Designing a minibinder for a DjlA N-terminal domain protein

The target is a Bacteroidota protein containing a co-chaperone DjlA N-terminal domain. Its site combines helical surfaces with loops, one of them rich in proline. The binder is a 92-residue miniprotein that meets it with its first and third helices.

Target sequence: MQVTDGLSFLSIFSQLPEPMPNPVKLEHFRNLVALSAADGKIAEVERSTLLRIASNQNIPIERVNVMLSKANEYAYLIPQNAKDREAQLEEMISLALVDGVLDEGEFALITMVAEKLQFTREELQVILDQRVTRA

Starting binder: MERREYTEDMRELDRENAESMKRLIDSAFDLLLRVADLSEETRRDARERFQDLKDEVDEAAESGRYSEYYEYFLRRAEEIAEEAFERGLREQ

All structures and binding outcomes here are computational estimates, and none has been measured. Each mutant is built on, and compared with, the best design so far, called the working design. Mutations always refer to the binder.

1. Problem: Binder E5 grazes target E73, and binder Y6 rests on target A75. Does the E5M+Y6F mutant retain less affinity than the working design? Solution: Yes, it is predicted to retain less and is dropped. No reliable pose emerges, so the effects of losing a charge and a hydroxyl remain unclear.

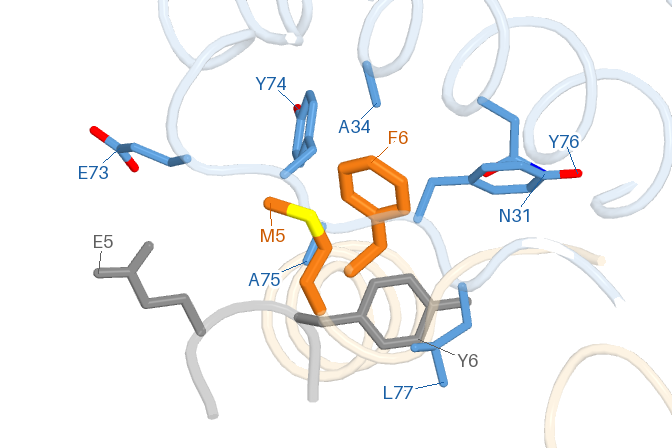
E5M+Y6F laid onto the earlier pose near target E73, Y74 and A75, with old side chains gray, new ones orange and target residues blue. The close-ups each come from a single predicted structure, whose polar contacts are dashed; some don't hold up in repeat predictions, and the text doesn't count them.

2. Problem: Binder A28, in helix 1, sits against target F13. Which direction does binding move with A28L? Solution: Downward, in the prediction, so alanine stays. The mutant's placement is uncertain, but leucine may be too bulky so close to the aromatic ring.

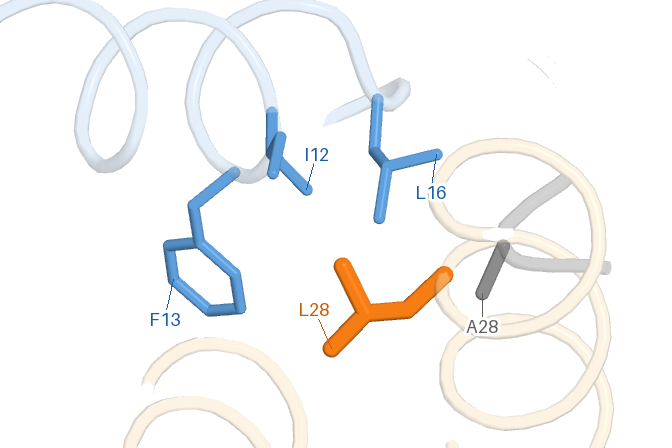
A28L beside target I12, F13 and L16.

3. Problem: Binder S20 touches target M20 and hydrogen-bonds to its backbone, while binder S27 brushes target L16. Would you expect S20K+S27K to push affinity up or down? Solution: Down, by the computed estimate, and both serines stay. There is no dependable pose to inspect. Long, charged lysines may fit poorly beside these nonpolar residues, though neither is tested alone.

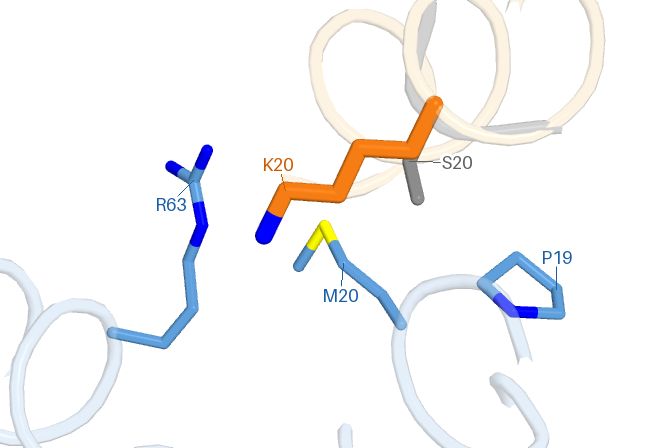
S20K laid onto the earlier pose, near target P19, M20 and R63.

4. Problem: Binder L24 lies against target L16 and P19. Does L24Y improve binding, or is it a liability? Solution: It improves predicted binding and becomes the working design. Tyrosine keeps both partners and adds target F13 and E18, while binder S67 gains a backbone hydrogen bond to target N22. The broad ring probably covers the junction of helix and loop more fully than leucine.

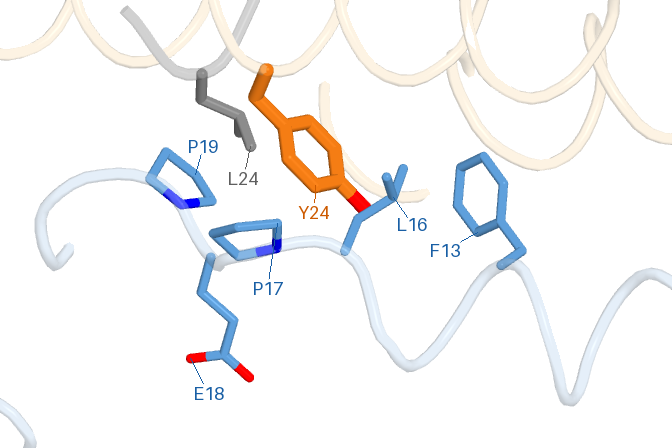
L24Y among target F13, L16, P17, E18 and P19.

5. Problem: Binder L31 nestles among target I12, F13 and L16. Does the L31V mutant hold less affinity than the working design? Solution: Yes, far less in the model, so leucine stays. No trustworthy pose is found. Valine is shorter and less comfortable in a helix, and it may fail to reach into this hydrophobic cluster.

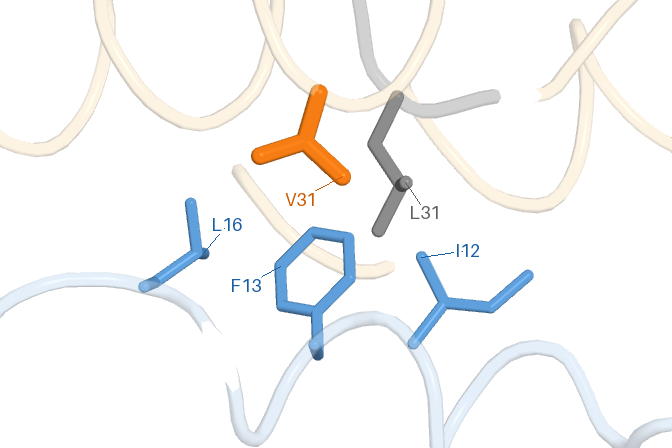
L31V facing target I12, F13 and L16.

6. Problem: In helix 3, binder Y70 lies along target M20, P21 and N22, hydrogen-bonding to the M20 backbone. Binder E78 touches target L10 and F13. Which way does binding move with Y70E+E78K? Solution: Sharply downward, as predicted, and the mutant is discarded. Its pose is unresolved. Replacing a loop-covering ring with a carboxylate is a plausible cause, but the charge reversal at 78 could matter too.

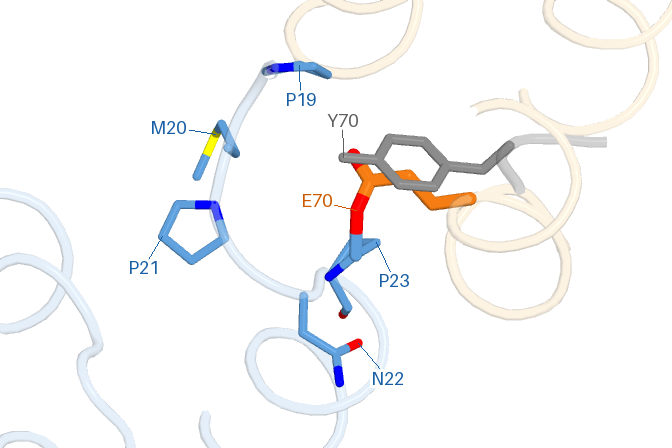
Y70E beside the target stretch from P19 to P23.

7. Problem: Binder N17 contacts target M20 and P23, and binder F85 contacts target F9. What is your guess: does N17W+F85M push affinity up or down? Solution: Down, the model says, so neither is kept. Tryptophan adds target L26, R63 and a hydrogen bond to the P21 backbone, and methionine still meets target F9. However, binder S67 loses its bond to target N22, and binder A81 leaves target F13. The big ring may gain local contact at the expense of overall fit.

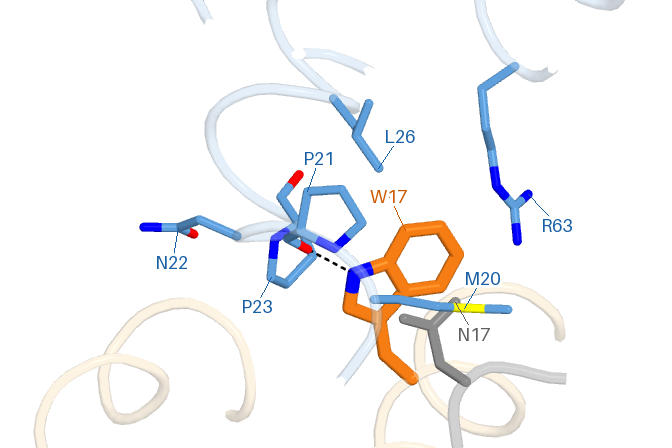
N17W near target M20, P21, P23, L26 and R63.

8. Problem: Neither binder D45, in helix 2, nor R87, in helix 3, touches the target consistently. Is D45E+R87K an improvement or a liability? Solution: Neither; predicted binding is about the same, and the working design stands. Both replacements preserve charge and stay out of contact, which likely explains the indifference.

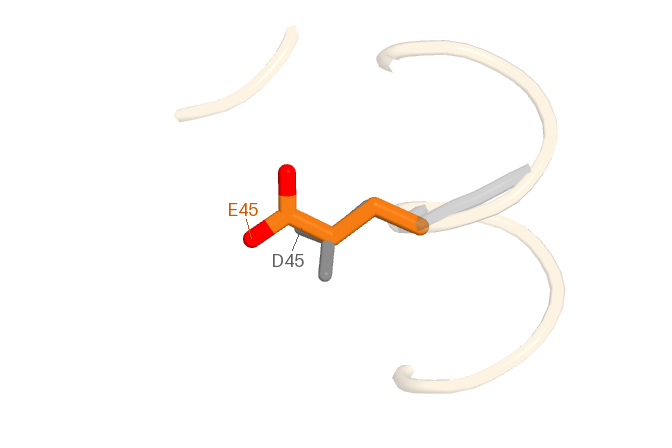
D45E with the old binder laid onto the new pose and no target residue close enough to draw.

9. Problem: Binder R49 has no lasting target contact, while binder L74 leans on target P19. Does the R49G+L74M mutant retain less affinity? Solution: No, it is expected to retain about the same, and it is not adopted. Glycine makes no contact, and methionine keeps target P19, apparently a fair substitute for leucine. Binder D9 loses its salt bridge to target R30 and binder M10 leaves target E27, without evident cost.

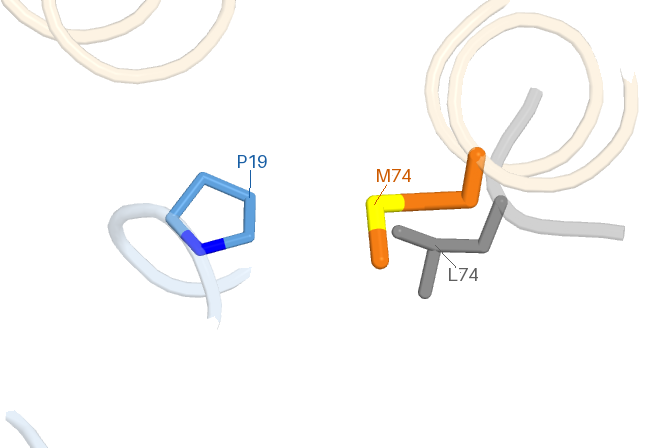
L74M next to target P19.

10. Problem: Binder N17 touches target M20 and P23, and binder Y66 also touches that proline. Where does binding go with N17M+Y66R? Solution: Downward, by prediction, so both are set aside. Methionine keeps only target P23, while arginine keeps it and adds a salt bridge to target E27. Elsewhere, binder Y24 loses target F13 and binder S67 loses its bond to target N22. The interface seems to shift in a way that new contacts cannot offset.

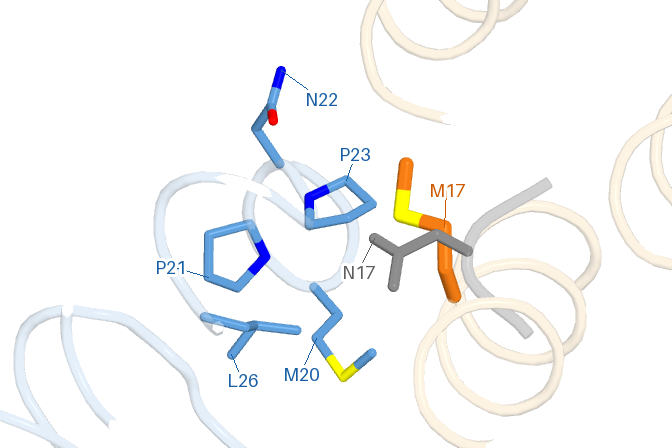
N17M near target M20, P21, P23 and L26.

11. Problem: Binder L13 meets target L26 and R63, while binder D14 only skims target P23. Do you think L13F+D14V pushes affinity up or down? Solution: Up, in the calculation, and this becomes the working design. Phenylalanine adds target M20, P23 and P60, valine settles against target P23, and binder N17 gains a hydrogen bond to the target P21 backbone. Better nonpolar coverage around the proline probably helps, even though binder D9 loses its bridge to target R30. The two mutations' shares are unknown.

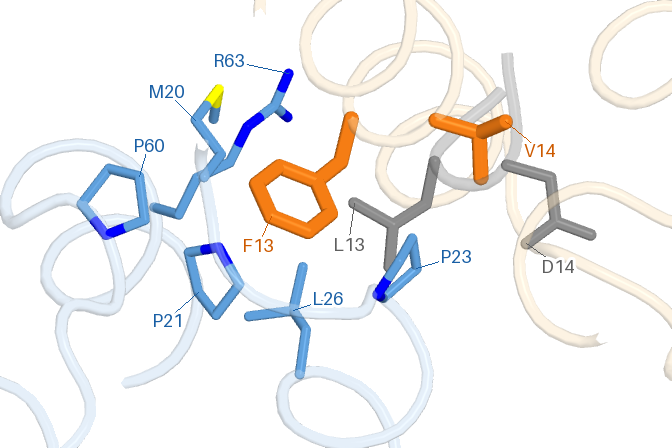
L13F+D14V facing target M20, P23, L26, P60 and R63.

12. Problem: Binder D37 lies in a loop with no stable target contact, and binder L74 still rests on target P19. Does D37N+L74Y help binding or hinder it? Solution: It is a predicted liability and is dropped. Asparagine stays out of contact and tyrosine keeps target P19, but binder M10 loses target L26 and binder F13 loses target P60. A rigid ring may fit less easily than flexible methionine, though the contacts offer no clear explanation.

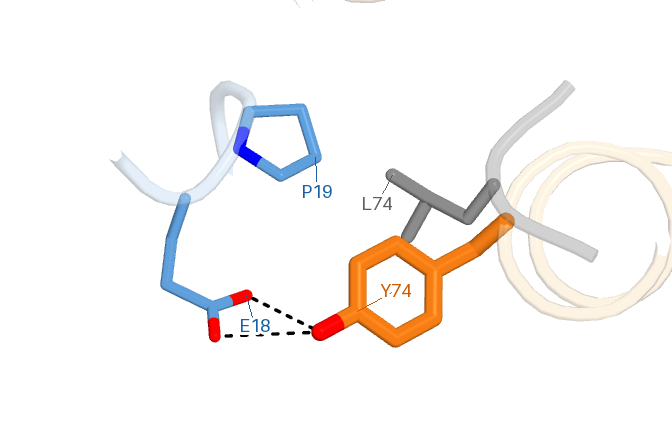
L74Y beside target E18 and P19.

13. Problem: Binder N17 touches target M20 and P23 and bonds to the P21 backbone. Binder S67 makes a backbone hydrogen bond with target N22. Does the N17S+S67N mutant retain less affinity? Solution: No, it is predicted to hold more, and both mutations carry forward. Serine keeps the bond to target P21 and the P23 contact. Asparagine keeps the bond to target N22 and adds P23 and V24. Position 17 may prefer a small polar residue, which would fit the tryptophan and methionine results, but each came with a second mutation.

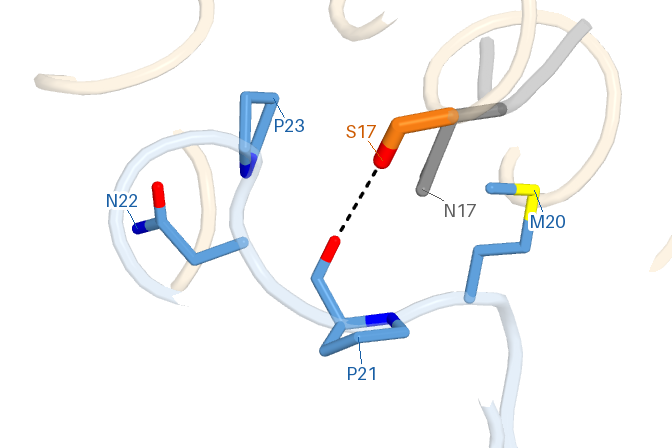
N17S alongside target M20, P21, N22 and P23.

14. Problem: Binder E16 touches target M20 and forms a salt bridge with target R63. Which direction does binding take with E16K? Solution: Steeply downward in the model, so glutamate stays. Lysine still touches target M20, but the bridge is gone, as are those from binder E12 to target R63 and binder D9 to target R30. A positive charge beside the arginine likely disrupts the whole charged network.

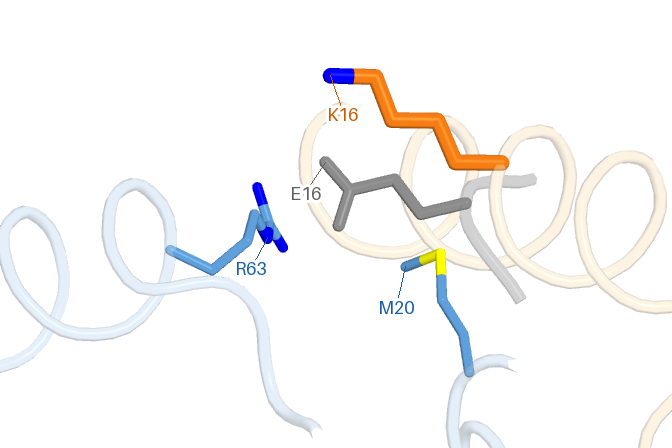
E16K near target M20 and R63.

15. Problem: Binder D9 pairs with target R30, and binder F13 contacts target P23, L26, E27, R63 and M67. In your view, does D9E+F13I push affinity up or down? Solution: Up, as computed, giving a new working design. Glutamate bridges both target R30 and R63 and hydrogen-bonds to target Y74. Isoleucine keeps target P23, L26 and R63, and binder Y6 gains a hydrogen bond to target E27. The longer acid plausibly reaches both arginines, perhaps helped by its smaller neighbor.

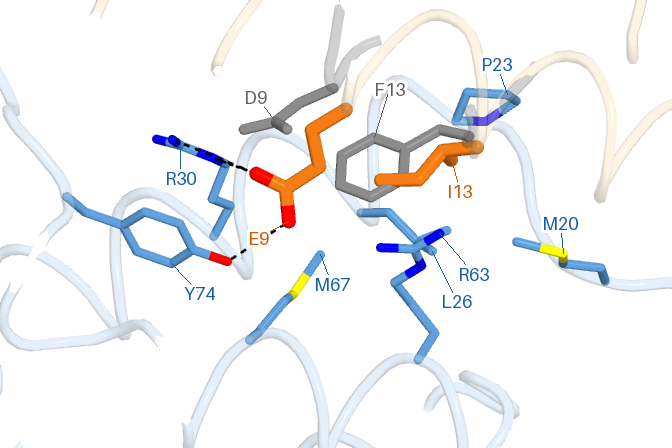
D9E+F13I among target P23, L26, R30, R63, M67 and Y74.

16. Problem: Binder E9 pairs with target R30 and R63 and bonds to target Y74, while binder S20 bonds to the target M20 backbone. Does E9Q+S20L improve binding, or is it a liability? Solution: It is a large predicted liability and is not kept. Glutamine hydrogen-bonds to target R30 and the backbone of E73 and A75, but forms no salt bridges. Leucine touches target M20 yet cannot replace serine's hydrogen bond. Either loss, or both, could be responsible.

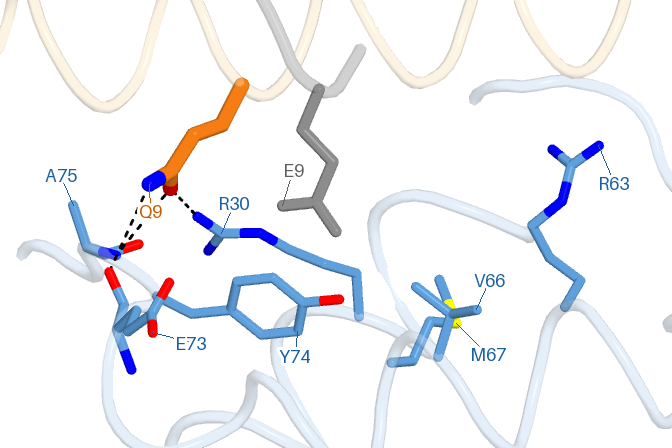
E9Q near target R30, R63, E73, Y74 and A75.

The best design is mutant 15, which differs from the start by D9E+L13I+D14V+N17S+L24Y+S67N. Its modelled interface is confident, and its predicted binding is far better than the starting binder's.

Final binder: MERREYTEEMREIVRESAESMKRYIDSAFDLLLRVADLSEETRRDARERFQDLKDEVDEAAESGRYNEYYEYFLRRAEEIAEEAFERGLREQ

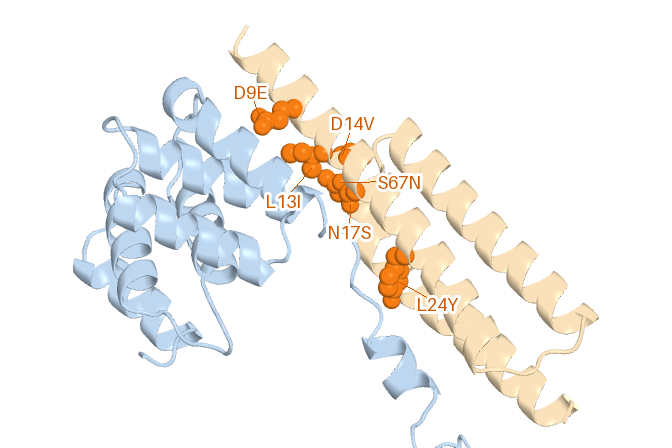
The final complex, with the target pale blue, the binder pale orange and side chains that differ from the start as orange spheres.

So what does this target want? At its hydrophobic patch around I12, F13 and L16, the predictions favor well-sized binder side chains: a broad tyrosine at 24, a small alanine at 28 and a full-length leucine at 31. Each is supported by a single mutation. Facing target R30 and R63, they favor acids, most clearly binder E16, with E9 and E12 completing the network.

Along the target's P19 to V24 stretch, the evidence comes from paired mutations. It favors hydrogen bonds from binder S17, S20, N67 and Y70, nonpolar residues at binder 13 and 14, and leucine or methionine at 74. The predictions argue against positive charge at binder 16, enlarging 28 or shortening 31, and more tentatively against bulk at 17 or 20 and removing the charge at 9 or the ring at 70.